# Side-chain replacements in an antibody Fv against an IS200-like transposase domain protein

The target is a transposase IS200-like domain-containing protein from Bacteroidota: MSYVKIWLHCVWCVKDRAYHIPHSFRSELLKHFRANTEDKNIHLDFINAHENHVHALINMGKQQNISTIMQYLKGESSFWINSLNMFPYHFTWQDDYYAVSIGQSQVERVRKYIQDQDAHHQRITLDDEIKQLEEKYGFERLKD

The starting Fv is: VH: EVQLQESGTELVKPGASVKISCKASGYTYDFQIFHWVKQRPEQGLEWIGYIIIDDGYTKYNEKFKVKATLTADQSSSTAYMQLNSLTSEDSAVYFCKRNDLTESGQEYWGQGTTLTVSS VL: DIELTQSPSSLSASLGGKVTITCKASQDLGYNFGWYQHKPGKGPRLLIHYTRQPQPGIPSRFRGSGSGRDYSFSISNLEGGDIATYYCLQNYHYTTFGGGTKLEIK

This is the structural model for those sequences.
Amino acid sequence: MSYVKIWLHCVWCVKDRAYHIPHSFRSELLKHFRANTEDKNIHLDFINAHENHVHALINMGKQQNISTIMQYLKGESSFWINSLNMFPYHFTWQDDYYAVSIGQSQVERVRKYIQDQDAHHQRITLDDEIKQLEEKYGFERLKD
Amino acid sequence: EVQLQESGTELVKPGASVKISCKASGYTYDFQIFHWVKQRPEQGLEWIGYIIIDDGYTKYNEKFKVKATLTADQSSSTAYMQLNSLTSEDSAVYFCKRNDLTESGQEYWGQGTTLTVSS
Amino acid sequence: DIELTQSPSSLSASLGGKVTITCKASQDLGYNFGWYQHKPGKGPRLLIHYTRQPQPGIPSRFRGSGSGRDYSFSISNLEGGDIATYYCLQNYHYTTFGGGTKLEIK
């Protein structure tokens, strides 16, 4: 029997800033993510949304992969949103996403960070947030 | 059954403002978006904007961003549209519609409010 | 703005017959497309949303289809209550409507 813990902090963004997640819709969106991850056996520890992006804390199973998890989260939700007949526009997520592994000792801190998203974005932009995460975790953008 | 009742027909002078109401009745437990649509006989239908009644969030068609102001009163389930600086081009029938958050995408329409702008 | 070219502008058909209305879009709209019925003195009534999905209570004789730039709507087994003006609409980028099709039934 193997003991595996792989914690991922994931972020994905709306494709067009003219289209965003209305505040009063967020609880339904988050419920939908939780139901979908439960159906797909994805361990979603915590999820929260802001007007232009979503943060998730995921404990990935040893036979799962991040691209499949993100397709289940992003692809399914955009289809669902567009079928609801609520908005006068086509909703899409950006193709790219951010995902980083975190240590068990950081899980509480990251969960708190995800909980406090509205407060964070009174001070910094999404672009600034992504830049800070890239610097913290040592990402380098490879050409082509 | 959800029903939408709009305010009555308005006759107004150029340069004035008017406020049209759309009251929802009938019980529903749904996230509520109210849309407004303009109809002119030769011009067809034009979408104006929406408001989310729970928090007042609005989105406008760019064409109407200055002309229209959308507000709402959650306690009475009423959406409002104020039209400013009226001209003859604003003479039209104005409909509200409400979209319920359901898997079927169900929506409801008001009966229309006729606005006539004349000297 | 996304333009919708709806045709024909008017139709005449017999009870029990079938009609088809088409709508061409100025760009690819995917499935963000729908069809309304409008009778004088009443508010519009959504019949079909997301290209093919009927609203609750809409009989199966009303059908929508299409994708990309080309969409169609049909009514079979026409009844007198189907006399109305029909509009296509898109919800891909801030709703716009087609010019309408006035249906008459003999």

The site joins two stretches of the target, Ala18 to Glu28 and Phe79 to His90, each part helix and part loop. Phe25, Met86, Phe87 and Pro88 offer nonpolar surface, while Asn85, His90 and the loop backbone offer hydrogen bonds.

Binder residues carry VH or VL, and residues without a chain label belong to the target. Numbering is sequential along each chain. All structures and binding effects here are computed, not measured.

## VH isoleucine 33 to glutamine

The predicted affinity of this candidate trails far behind that of the parent sequence, the best design so far. VH Ile33, in CDR-H1, rests against target Met86 and Phe87. Glutamine yields no reliable pose, but putting an amide against those greasy side chains plausibly costs hydration without repaying it.

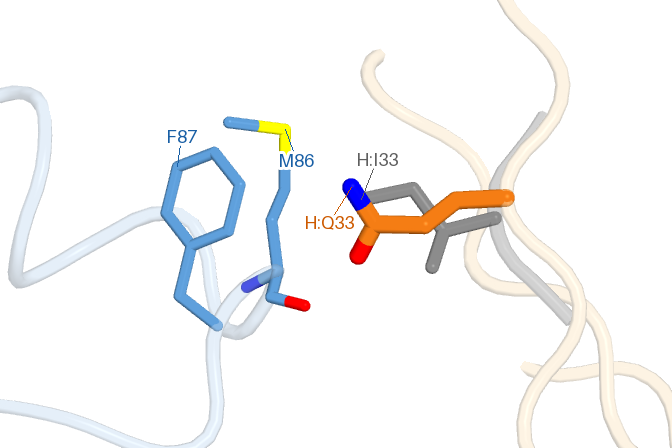
VH isoleucine 33 (gray) to glutamine (orange), overlaid on the parent pose, with target Met86 and Phe87 in blue. In every panel, a dashed line is a polar contact in that particular model; some don't hold up in repeat predictions, and the text doesn't count them.

## VL asparagine 91 to glutamine and tyrosine 94 to valine

Compared with the parent sequence, this pair is predicted to reduce affinity. In CDR-L3, VL Asn91 touches Pro88 and pairs its backbone with those of Tyr89 and His90. VL Tyr94 does the same with the Pro88 backbone and leans on Tyr19. A longer amide or a branched valine could disturb this pairing, though the candidate cannot be placed confidently.

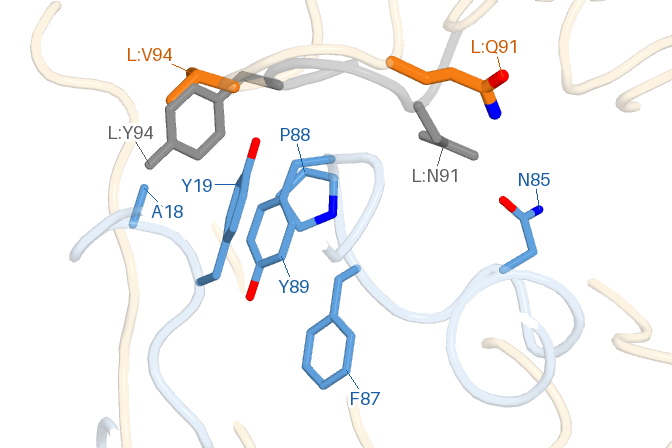
VL asparagine 91 to glutamine and tyrosine 94 to valine, near target Tyr19, Pro88 and Tyr89.

## VH aspartate 55 to arginine and lysine 59 to arginine

The computed verdict on these CDR-H2 replacements is strongly unfavorable. VH Asp55 only grazes His23 and Ser24, while VH Lys59 hydrogen-bonds to the Ala18 backbone. One replacement reverses a charge and the other enlarges a donor group. With no dependable structure, either could be responsible.

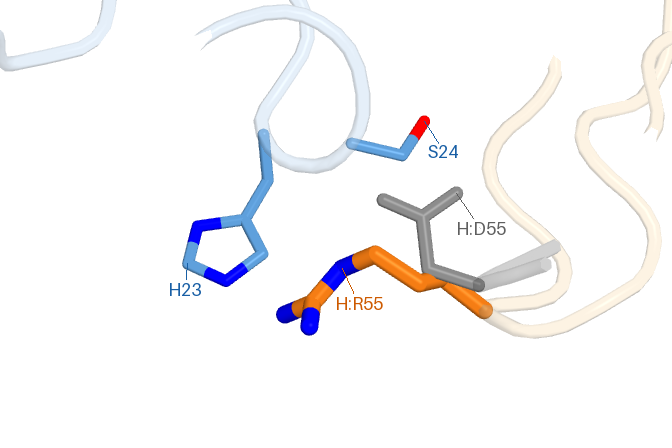
VH aspartate 55 to arginine, overlaid on the parent pose beside target His23 and Ser24.

## VL threonine 95 to isoleucine

Here predicted affinity goes up. VL Thr95, in CDR-L3, scarcely reaches Pro88, whereas isoleucine settles against it, and VH Phe31 gains a contact with Phe87. Exchanging a hydroxyl for more hydrocarbon seems to suit the nonpolar proline ring. This candidate becomes the parent sequence.

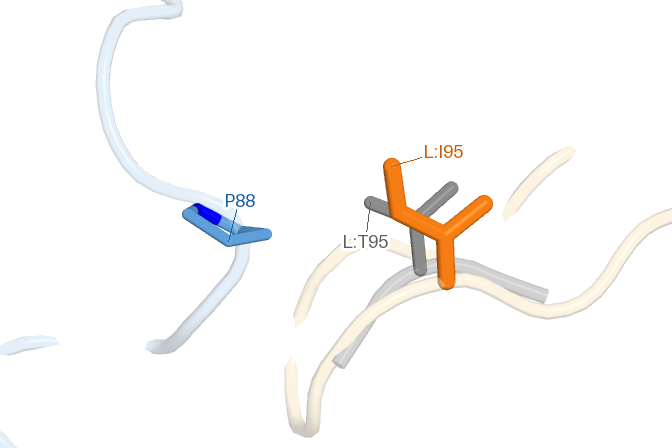
VL threonine 95 to isoleucine, beside target Pro88.

## VH asparagine 99 to isoleucine

This CDR-H3 replacement is expected to leave affinity about where it is. VH Asn99 hydrogen-bonds to the Asn85 backbone. Isoleucine gives that up for packing against Met86, and VL Asn91 picks up a bond to the Phe87 backbone. The gains and loss apparently cancel, and the parent sequence stands.

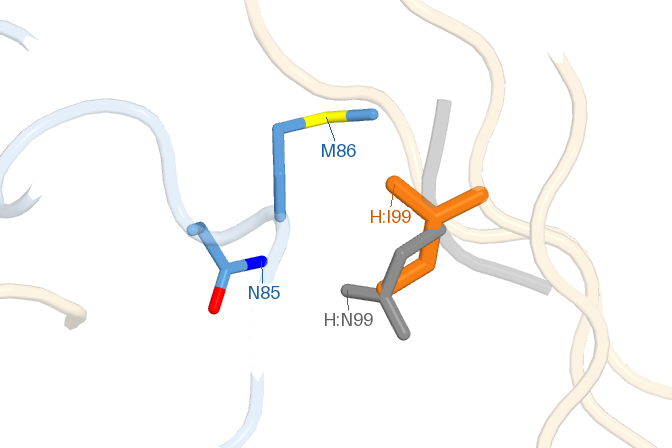
VH asparagine 99 to isoleucine, with target Asn85 and Met86.

## VL asparagine 91 to aspartate

The aspartate candidate shows much poorer modelled binding. VL Asn91 lies against Pro88 and shares a backbone hydrogen bond with Tyr89. No trustworthy pose emerges, but aspartate is nearly the same shape, so the likely trouble is the added charge or the missing amide donor.

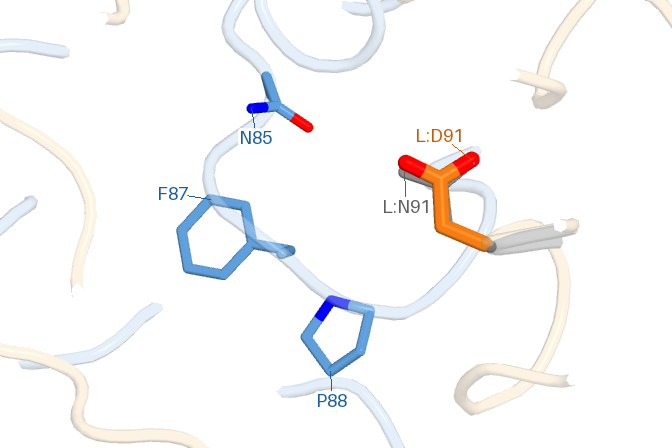
VL asparagine 91 to aspartate, overlaid on the parent pose near target Asn85, Phe87 and Pro88.

## VL tyrosine 50 to arginine and tyrosine 94 to phenylalanine

Predicted affinity with this pair falls far short of the parent sequence's. VL Tyr50, in CDR-L2, covers Phe79, Asn82 and Ser83 on the target helix, and VL Tyr94 meets Tyr19. Swapping a broad ring for a flexible cation is chemically more drastic than removing a hydroxyl, but neither replacement is tested alone and the pose is uncertain.

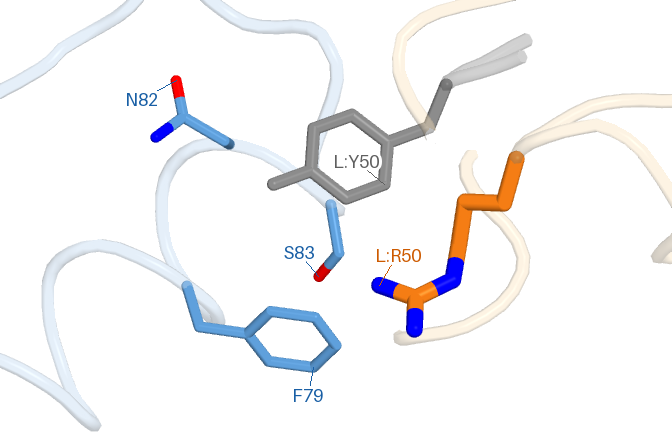
VL tyrosine 50 to arginine, with target Phe79, Asn82 and Ser83.

## VH tyrosine 50 to leucine

Relative to the parent sequence, leucine is predicted to weaken binding. Both side chains reach Pro88 from CDR-H2, but with leucine, VH His35 loses Pro88 and VL Tyr94 loses Tyr19. That suggests the tyrosine also helps hold other binder residues against the target.

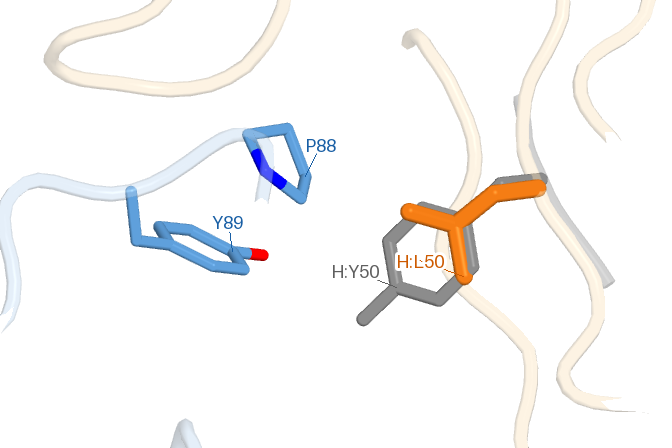
VH tyrosine 50 to leucine, near target Pro88 and Tyr89.

## VH histidine 35 to phenylalanine and tyrosine 50 to tryptophan

The prediction for these larger rings is unfavorable. Both original residues contact Pro88. VH Phe35 keeps that contact and VH Ile33 joins it, but VH Trp50 shifts to Tyr89. VL Asn91 switches its backbone partner from Tyr89 to His90, VH Phe31 loses Met86, and VH Leu101 loses Leu84. The extra bulk may be displacing the target loop.

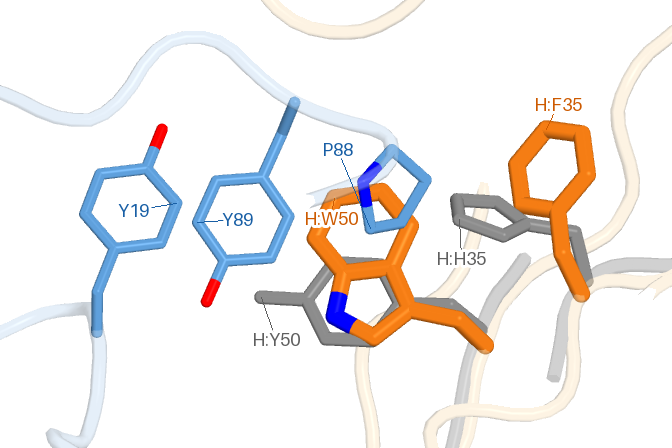
VH histidine 35 to phenylalanine and tyrosine 50 to tryptophan, with the parent overlaid on the new pose near target Tyr19, Pro88 and Tyr89.

## VH tyrosine 57 to arginine and glycine 105 to isoleucine

Together these are expected to lower affinity sharply. VH Tyr57 in CDR-H2 lies against His20, and the backbone of VH Gly105 in CDR-H3 hydrogen-bonds to Asn85. Arginine removes an aromatic face, and isoleucine restricts a flexible backbone. Either might hurt, and there is no firm pose to distinguish them.

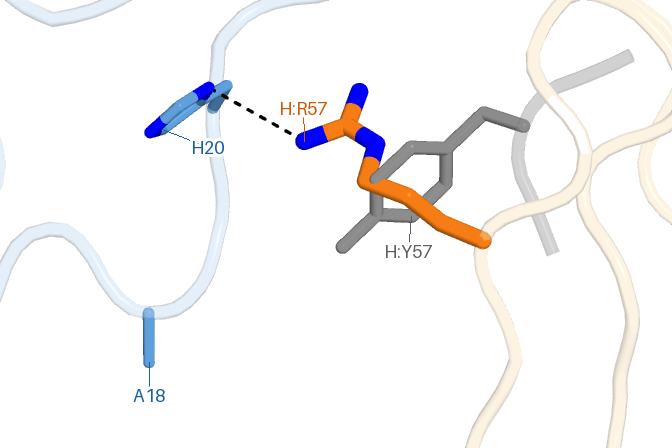
VH tyrosine 57 to arginine, beside target Ala18 and His20.

## VH aspartate 30 to serine and VL tyrosine 94 to glycine

This candidate shows better predicted binding. VH Asp30, in CDR-H1, only brushes Ser24, whereas serine hydrogen-bonds to Glu28, a carboxylate that aspartate would tend to repel. VL Gly94 gives up the Tyr19 contact but keeps the backbone bond to Pro88, and VH Lys59 recovers the bond to Ala18 it had at the start.

The credit cannot be divided, although the ring at VL 94 appears dispensable in this combination. Both replacements enter the parent sequence.

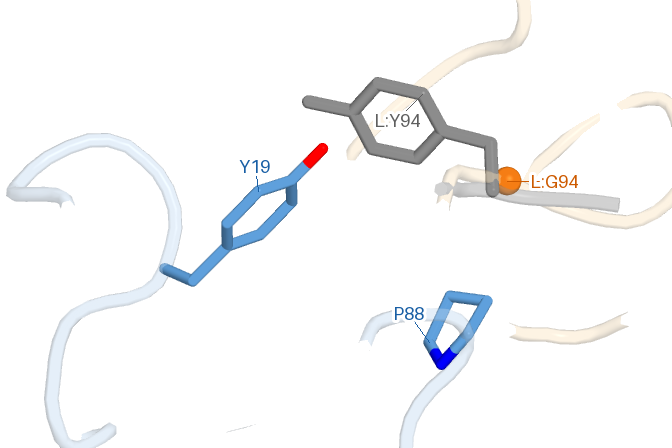
VL tyrosine 94 to glycine, with target Tyr19 and Pro88.

## VH glycine 105 to aspartate and VL asparagine 91 to glutamine

The computed affinity of this pair lies far below that of the parent sequence. Both original residues bond through their backbones, VH Gly105 to Asn85 and VL Asn91 to Tyr89. The new geometry is unresolved, but the result fits the earlier losses involving these positions, hinting at little tolerance for added bulk or charge.

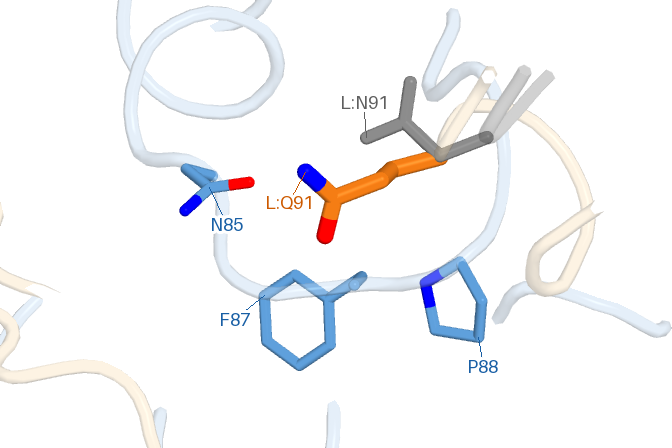
VL asparagine 91 to glutamine, overlaid on the parent pose near target Asn85, Phe87 and Pro88.

## VL glycine 30 to lysine and asparagine 32 to leucine

Against the parent sequence, these CDR-L1 replacements are predicted to enhance affinity. VL Gly30 has no consistent partner, while lysine reaches His90. VL Leu32 forfeits the asparagine's hydrogen bond to His90 but still lies against it and adds Asn82. VH Leu101 also gains Phe25. Broader packing plausibly outweighs the lost bond, and the two are carried forward together.

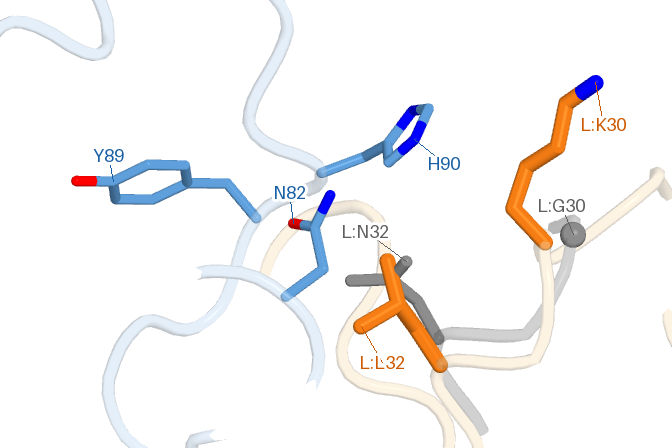
VL glycine 30 to lysine and asparagine 32 to leucine, with target Asn82, Tyr89 and His90.

## VH glycine 56 to isoleucine and leucine 101 to valine

The computed call on this pair is unfavorable. VH 56, in CDR-H2, makes no lasting target contact with either residue. In CDR-H3, VH Val101 keeps Phe25 and Glu28 but trades Leu84 for Met86. The bonds from VH Ser30 to Glu28 and VH Gly105 to Asn85 disappear. New ones, from VH His35 to the Met86 backbone and VH Asp55 to the His23 backbone, apparently do not compensate.

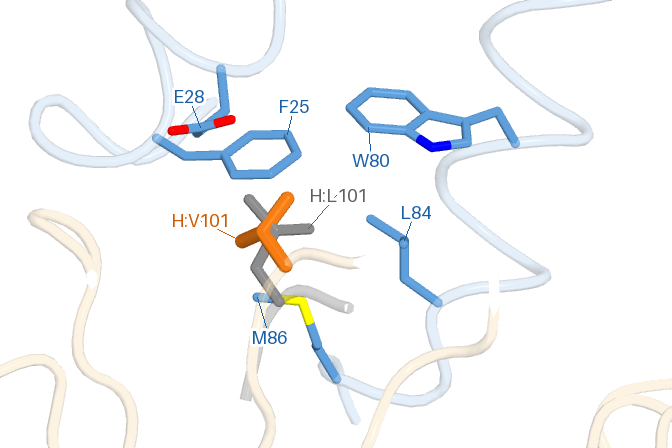
VH leucine 101 to valine, among target Phe25, Glu28, Trp80, Leu84 and Met86.

## VL tyrosine 92 to valine

Predicted affinity drops steeply with this CDR-L3 replacement. VL Tyr92 both lies against His90 and pairs with its backbone. Valine keeps only the backbone bond, and the link from VH Ser30 to Glu28 is also lost. The ring therefore seems to supply packing that a short branched side chain cannot.

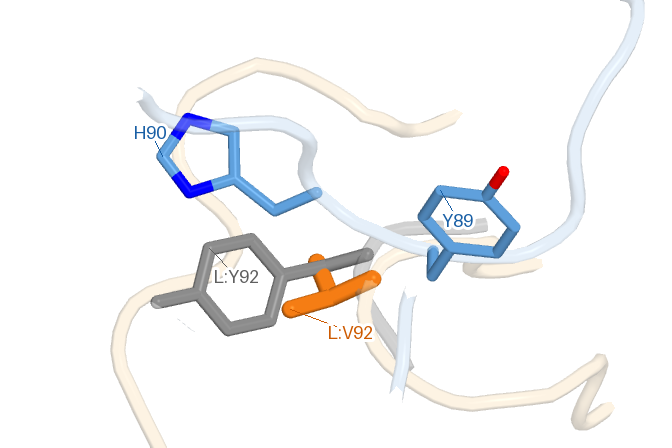
VL tyrosine 92 to valine, beside target Tyr89 and His90.

## The resulting Fv and the target's preferences

The best design overall carries VH Ser30 with VL Lys30, Leu32, Gly94 and Ile95: VH: EVQLQESGTELVKPGASVKISCKASGYTYSFQIFHWVKQRPEQGLEWIGYIIIDDGYTKYNEKFKVKATLTADQSSSTAYMQLNSLTSEDSAVYFCKRNDLTESGQEYWGQGTTLTVSS VL: DIELTQSPSSLSASLGGKVTITCKASQDLKYLFGWYQHKPGKGPRLLIHYTRQPQPGIPSRFRGSGSGRDYSFSISNLEGGDIATYYCLQNYHGITFGGGTKLEIK

It is predicted to bind far better than the starting Fv, with moderate confidence in the modelled interface.

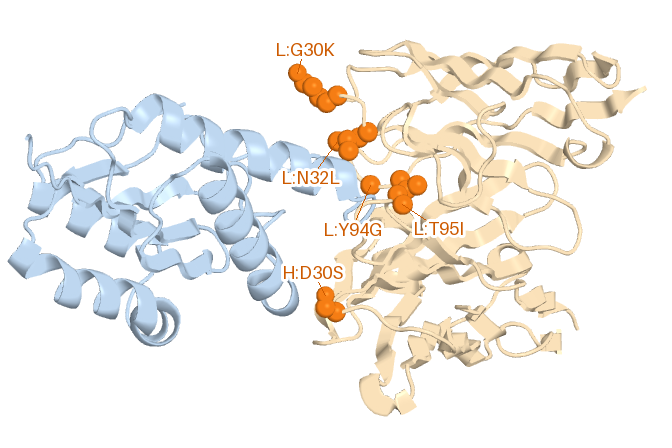
The whole final complex, with the target pale blue, the binder pale orange and the replaced side chains as orange spheres.

The predictions favor a binder that wraps the target loop from Asn85 to His90. VL residues 91, 92 and 94 pair with its backbone, and glycine suffices at VL 94. Nonpolar and aromatic side chains cover its middle: VH Phe31 and VH Ile33 on Met86 and Phe87, and VH His35, VH Trp47, VH Tyr50 and VL Ile95 on Pro88. His90 appears to prefer broad packing from VL Tyr92, joined by VL Lys30 and VL Leu32. The favored design also offers Glu28 a small neutral donor at VH 30, while VH 99 accepts either asparagine or isoleucine.

The predictions argue against a polar amide at VH 33, an acid at VL 91, and aliphatic substitutes for VH Tyr50 or VL Tyr92. Less certainly, since the evidence comes from paired replacements, they discourage larger rings around Pro88, a side chain at VH 105, a shorter one at VH 101, and arginines in CDR-H2 or at VL 50.